Fitting an antibody to the surface of FeoA

How does a binder grip a surface that offers small side chains, exposed backbone and a few greasy spots, with charges scattered among them? Hydrophobic groups need a close fit, while polar groups need partners good enough to replace water. That is the problem posed by this site on the iron transporter FeoA, and the binder here is an antibody Fv.

The target sequence: MPNNVCLLSDLTPGDSAIITSISEEAPDAVRRRLNDLGFAPGTPITMTRRAPMGDPSMFRLRDYNICLRKSEAQQLHVTTPTSP

The starting Fv: VH: DVQLQESGPSLVKPSQTLSLTCSVTGDTLSVNSWSWIRKFPGNRLEYMGYVLSGGNTYYNPSLKSRISITRDTSKNQYYLDLNSVTTEDTATYYCANQSFDYWGQGTLVTVSA VL: DIVLTQSPATLSVTPGNSVSLSCRASQSVLAFLHWYQQKSHESPRLLIKALNQRASGIPSRFSGSGSGTDFTLSINSVETEDFGMYFCQQIHSSNYTFGGGTKLEIK

This is the structural model for those sequences.
Amino acid sequence: MPNNVCLLSDLTPGDSAIITSISEEAPDAVRRRLNDLGFAPGTPITMTRRAPMGDPSMFRLRDYNICLRKSEAQQLHVTTPTSP
Amino acid sequence: DVQLQESGPSLVKPSQTLSLTCSVTGDTLSVNSWSWIRKFPGNRLEYMGYVLSGGNTYYNPSLKSRISITRDTSKNQYYLDLNSVTTEDTATYYCANQSFDYWGQGTLVTVSA
Amino acid sequence: DIVLTQSPATLSVTPGNSVSLSCRASQSVLAFLHWYQQKSHESPRLLIKALNQRASGIPSRFSGSGSGTDFTLSINSVETEDFGMYFCQQIHSSNYTFGGGTKLEIK
Repeated sequence: MPNNVCLLSDLTPGDSAIITSISEEAPDAVRRRLNDLGFAPGTPITMTRRAPMGDPSMFRLRDYNICLRKSEAQQLHVTTPTSP
Repeated sequence: DVQLQESGPSLVKPSQTLSLTCSVTGDTLSVNSWSWIRKFPGNRLEYMGYVLSGGNTYYNPSLKSRISITRDTSKNQYYLDLNSVTTEDTATYYCANQSFDYWGQGTLVTVSA
Repeated sequence: DIVLTQSPATLSVTPGNSVSLSCRASQSVLAFLHWYQQKSHESPRLLIKALNQRASGIPSRFSGSGSGTDFTLSINSVETEDFGMYFCQQIHSSNYTFGGGTKLEIK
């Protein structure tokens, strides 16, 4: 099947995706932080784990790891490439 | 749409520093990472590295001792400096965004005595 | 570094026929592989991003498939404007390496 469009917050551990955009409704501070950390469109990202309490989640991109709260991750649109 | 254009000298002498500028115009709000790529004679492409809008960089290990990629976000300009060049650095140099859907037109740099 | 090996180096085809170009990675890149077309004296043109997503404006005769280490670019019913160089690129690791290219030429 073709790629799914979803939010970064929808990923579960082991899922990989490509960032497509930051939500137009993202708060300015969140947008600036995500831009500074390299969440640029076209960047591959992998969800690696979720904290035991269910939030935040850890993601890997650009050879480093970063934790995002759901309120931040939900601001990122992604596409998930799916194997045939 | 975003437009990228490389500029700089077309001829550099061995042992000098190759310095190029990538100028970006158009809708730049969605772009925060800029890459440099070069194409050697013989159609071989080499990824050189990137700079983020926040200043963090990544460099190809084969170039790490010689390369510097910097930016001036107020001008939407991104710079490549490659030190101590040799004739083997003769190539067409491109800049591109993180999605690699926008590339500059490329600039040929010849390293020759 | 992740090495990408493209084959064949040159592929001759009559317009109207279909072709497949191969890219093999030295280690898994998951689905994070791009395909480009580059014609003489032009910049690379992104065709397929992340395994199988056609870039904006790319005709449906171009498609990508594969996974992990083995990737294929397919061109159904090659047109005269399709001749040129084709490159793969992995974006799994930050040293975003390219394959050596396949030249598609008229038979």

Every structure and binding effect here is computed, and none is measured. H: and L: mark the antibody's heavy and light chains, numbered sequentially along each, while unprefixed residues belong to FeoA. Each candidate is made from, and compared with, the best design so far, called the baseline.

The first candidate is H:N32→L/H:Y50→I/H:Q98→N. In CDR-H1, H:N32 hydrogen-bonds to N35 and rests on A40. H:Y50 in CDR-H2 grazes R62, and H:Q98 in CDR-H3 lies across A40, G42 and T43 while bonding to R62. The variant looks like a worse binder in the prediction. H:I50 meets R62 and H:N98 bonds to T43, R62 and the P41 backbone, but H:L32 cannot bond to N35, and H:L52 leaves G38 and R62. Those losses may outweigh the gains.

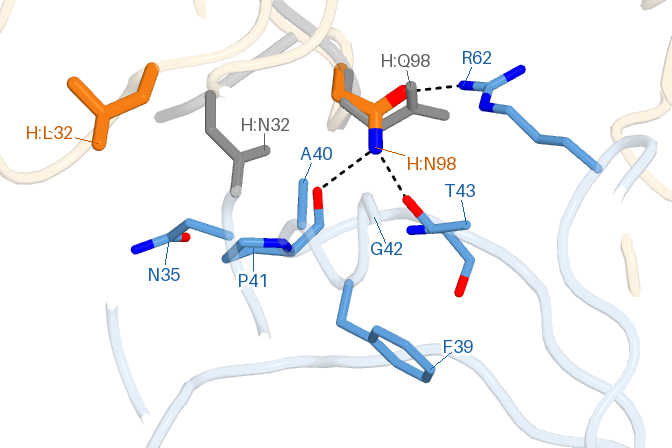
H:Q98→N and H:N32→L near N35, A40, T43 and R62, with old side chains gray, new ones orange and target residues blue. The close-ups each come from a single predicted structure, whose polar contacts are dashed; only those that persist from model to model count as bonds in the text.

H:N32→Q/H:Q98→W alters the same contacts around N35, A40 and R62. Here predicted binding falls sharply, and no reliable pose emerges. Tryptophan may be too bulky for the glutamine's place, though the longer amide at H:32 could also contribute.

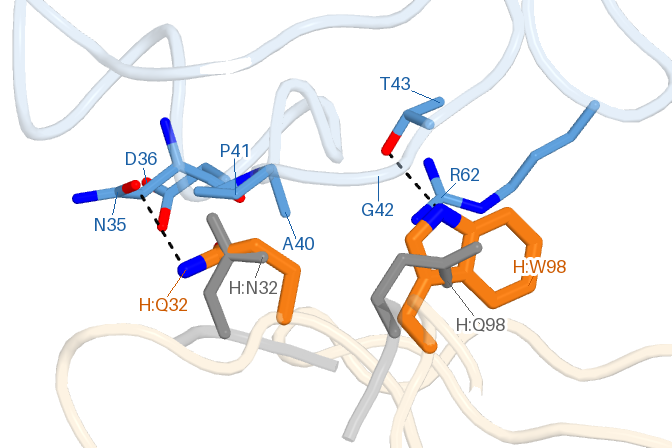
H:Q98→W and H:N32→Q beside N35, A40, G42 and R62.

L:I91→W replaces a CDR-L3 isoleucine that sits against P44. This candidate is predicted to bind far more loosely, and its placement is uncertain. Aromatic rings often pair well with proline, but there is probably too little room here for an indole.

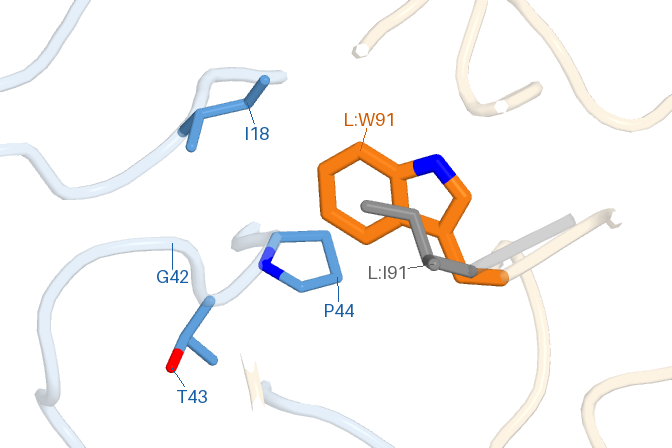
L:I91→W next to I18, G42, T43 and P44.

Next is H:G54→N/L:A31→F/L:S94→D. H:G54 in CDR-H2 hardly reaches D36, L:A31 in CDR-L1 touches P81, and L:S94 in CDR-L3 bonds to D63. Taken together, these appear to favor binding in the model, and all join the baseline. H:N54 settles against D36 and bonds to its backbone, L:F31 covers S16, A17, I18 and P81, and L:D94 meets R62. Larger side chains plausibly fill unused space, though the credit cannot be divided.

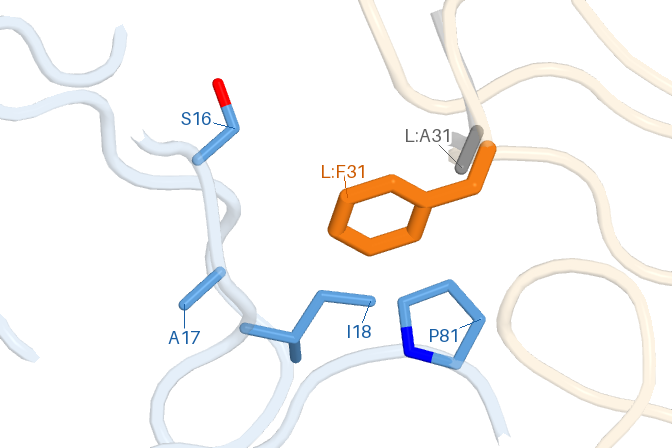
L:A31→F beside S16, A17, I18 and P81.

H:V31→S changes a CDR-H1 residue with no lasting target contact. The variant looks like a better binder computationally and becomes the baseline. The serine only brushes N35 and P41, but nearby H:S33 gains a hydrogen bond to R62, so the benefit may be an indirect settling of the loop.

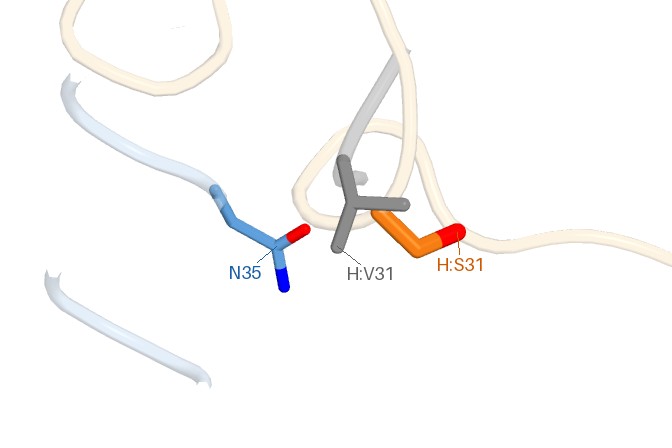
H:V31→S near N35.

In H:S30→Q/L:F32→Q, the original serine skims N35, while the CDR-L1 phenylalanine lies on S16, I18 and P44. Here expected binding drops steeply, with no dependable pose. Putting an amide on that largely nonpolar patch is the likelier cause, but it is not tested alone.

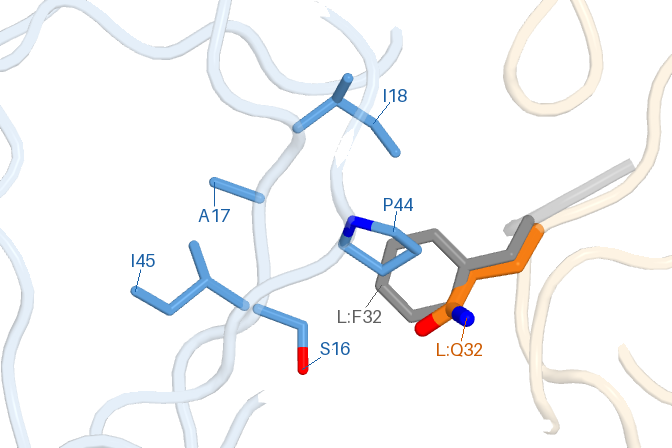
L:F32→Q near S16, I18 and P44, overlaid on the earlier design's pose.

H:Y50→L replaces a tyrosine that now both leans on R62 and hydrogen-bonds to it. This candidate is modelled to bind much more weakly. Leucine still touches the arginine but cannot bond to it, and the H:S33 bond disappears too. New CDR-H3 bonds do not compensate, suggesting that tyrosine helps hold R62 in place.

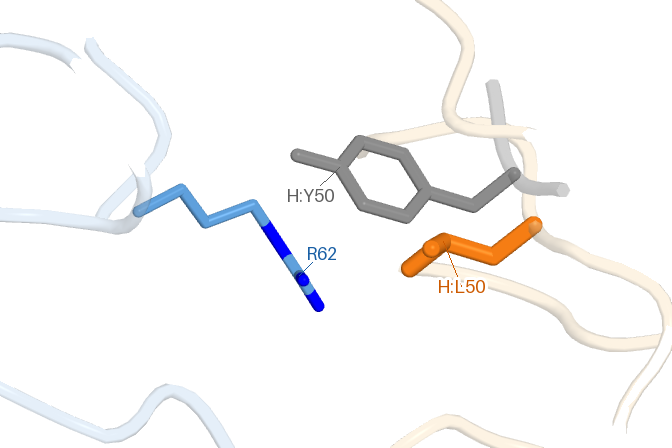
H:Y50→L beside R62.

H:L52→I/L:L51→A/L:I91→V changes the contacts with G38 and R62, with P81, and with P44, respectively. As a set, these appear to disfavor binding strongly in the model. H:I52 keeps its partners, but L:A51 loses P81, L:V91 scarcely reaches P44, and CDR-L2 loses bonds to the T80 and T82 backbone. Looser light-chain packing may be responsible.

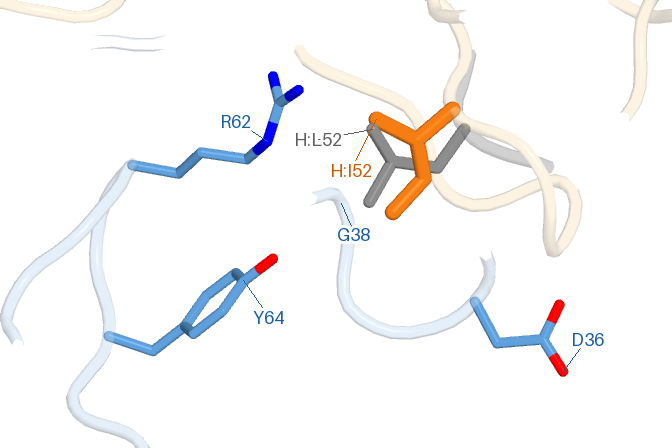
H:L52→I among D36, G38, R62 and Y64.

L:Q53→N shortens a CDR-L2 side chain that bonds to T79 and the T80 backbone. Its predicted binding looks neither better nor worse, so the baseline stands. Asparagine gives up those bonds and touches N3 instead, which suggests they are worth little more than bonds to water.

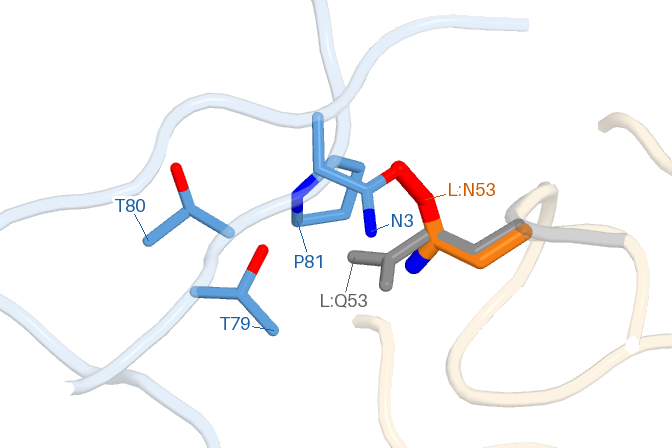
L:Q53→N near N3, T79, T80 and P81.

H:Q98→W/L:N52→Q revisits the glutamine contacting A40, G42 and R62, and lengthens a CDR-L2 asparagine bonded to the side chain and backbone of T82. Here computed binding falls heavily, without a trustworthy pose. Both candidates carrying H:W98 behave this way, which points to crowding without proving it.

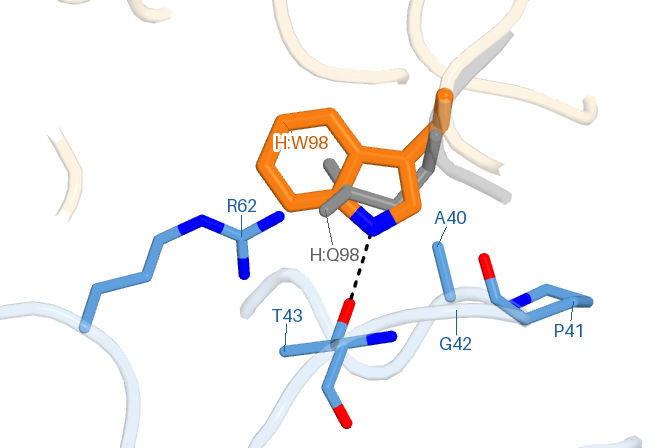
H:Q98→W near A40, P41, G42 and R62.

H:S30→G/L:F31→L/L:F32→Y changes the serine near N35, the ring on S16, A17 and P81, and the ring on S16, I18 and P44. The candidate is expected to bind far more loosely, and no convincing complex forms. A lost ring, a poorly accommodated hydroxyl or a floppier heavy-chain loop could each be the cause.

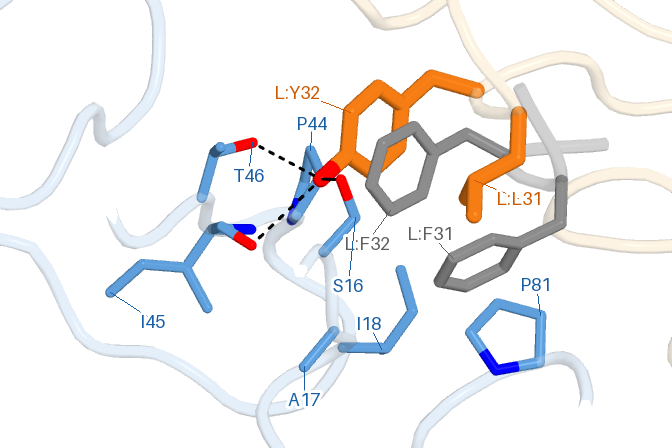
L:F32→Y and L:F31→L beside S16, I18, P44 and P81.

L:L30→K/L:Q53→I replaces a CDR-L1 leucine that just reaches S16 and the glutamine bonded to T79 and T80. Together they appear to favor binding in the prediction, and both enter the baseline. L:K30 hydrogen-bonds to S16, while L:I53 rests on P81. Each seems well matched, amine to serine and hydrocarbon to proline, but neither is isolated.

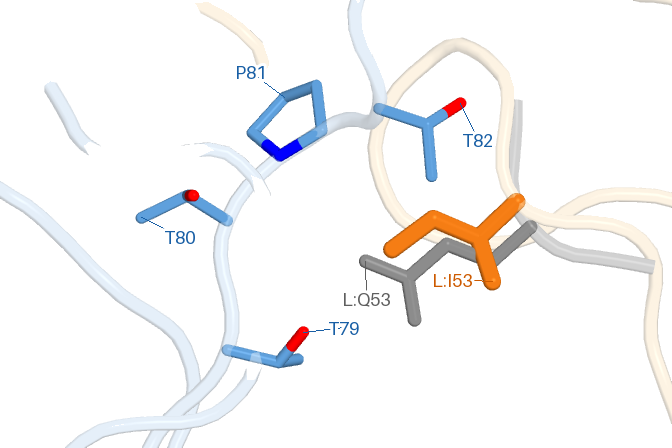
L:Q53→I beside T79, T80, P81 and T82.

In H:N32→A/H:N54→D, the first asparagine now only grazes A40 and P41, while the second lies against D36 and bonds to its backbone. The variant looks like a worse binder in the model. H:A32 still skims A40, but H:D54 barely meets D36, and H:S53 loses its bond to that residue. Repulsion between the carboxylates is a plausible reason.

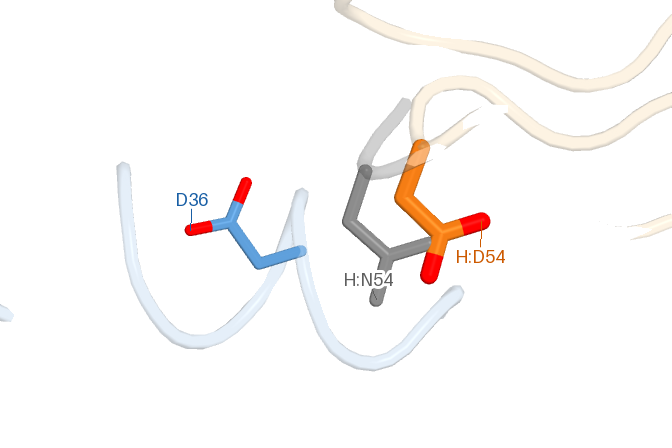
H:N54→D next to D36.

L:L51→S replaces a CDR-L2 leucine touching P81. Here predicted binding holds steady, and the baseline is unchanged. Serine makes no persistent contact, so this leucine seems dispensable, perhaps because its neighbors also cover the proline.

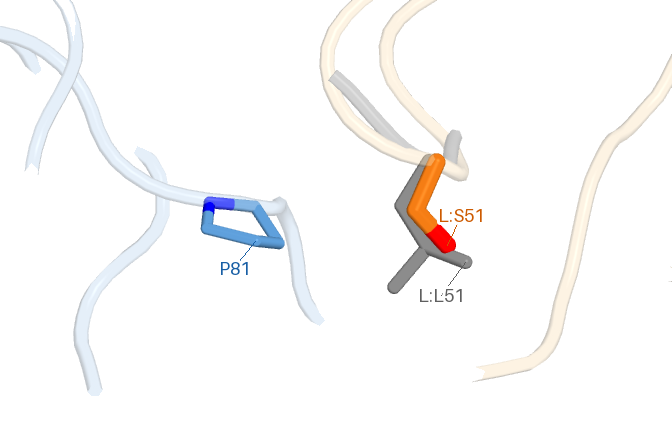
L:L51→S near P81.

L:D94→E lengthens an acid that touches R62 but sits near the like-charged D63. It is modelled to bind about as well as the baseline, which keeps aspartate. Glutamate still meets R62, suggesting that exact length matters little.

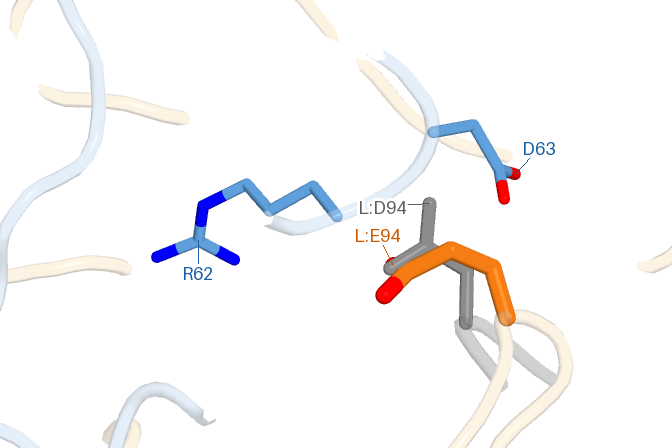
L:D94→E beside R62 and D63.

H:L52→I/L:F32→P/L:I91→G changes the leucine on G38 and R62, the ring on S16, A17, I18 and P44, and the isoleucine on P44. The combination appears to disfavor binding severely in the model, leaving the pose unresolved. It probably strips the cover from P44, and proline and glycine may also distort their loops.

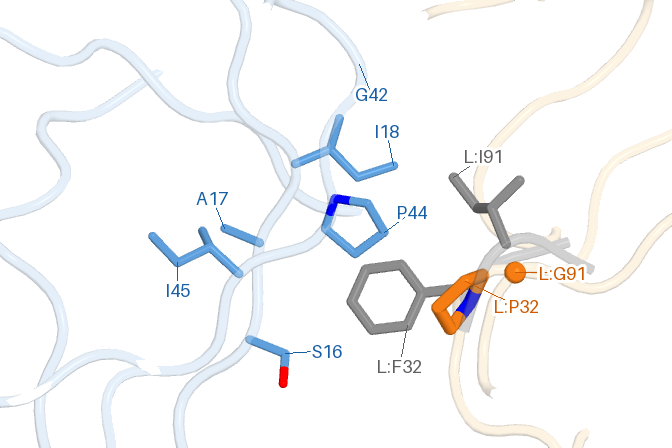
L:F32→P and L:I91→G near S16, I18 and P44, overlaid on the earlier design's pose.

L:F31→E replaces the ring lying on S16, A17 and P81. The variant looks like a far worse binder computationally. Glutamate retains only P81, while L:L51 loses that proline and L:D94 loses R62. A carboxylate is probably a poor substitute for a broad, nonpolar face here.

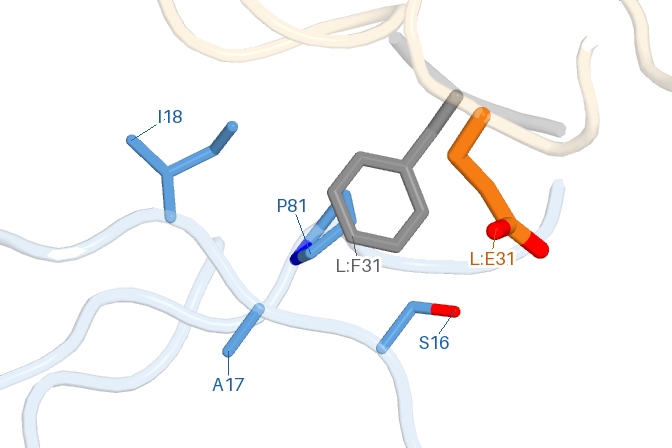
L:F31→E beside S16, A17, I18 and P81.

The best design overall carries H:V31→S/H:G54→N/L:L30→K/L:A31→F/L:Q53→I/L:S94→D. It is predicted to bind far better than the starting Fv, with a confidently modelled interface.

Its sequence: VH: DVQLQESGPSLVKPSQTLSLTCSVTGDTLSSNSWSWIRKFPGNRLEYMGYVLSNGNTYYNPSLKSRISITRDTSKNQYYLDLNSVTTEDTATYYCANQSFDYWGQGTLVTVSA VL: DIVLTQSPATLSVTPGNSVSLSCRASQSVKFFLHWYQQKSHESPRLLIKALNIRASGIPSRFSGSGSGTDFTLSINSVETEDFGMYFCQQIHSDNYTFGGGTKLEIK

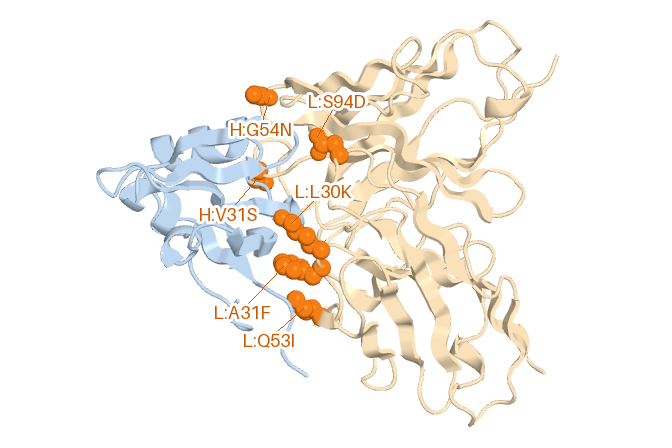
The final complex, with FeoA pale blue, the Fv pale orange and side chains that differ from the start as orange spheres.

On the light chain, the predictions favor well-fitted hydrophobic cover: phenylalanines at L:31 and L:32 over the S16 to I18 stretch, P44 and P81, with isoleucine at L:91 against P44. Lysine at L:30 and isoleucine at L:53 are favored as a pair, and L:N52 anchors to T82. L:51 tolerates serine, and L:94 accepts either acid.

On the heavy chain, they favor polar partners. H:Y50, H:S33 and H:Q98 gather around R62, backed by H:L52, while the neutral H:S53 and H:N54 bond to D36, and serine is preferred to valine at H:31. The clearest things to avoid are tryptophan at L:91, leucine at H:50 and an acid at L:31. Tryptophan at H:98, an acid at H:54 and replacements for L:F32 also look unfavorable, though that evidence comes only from combined mutations.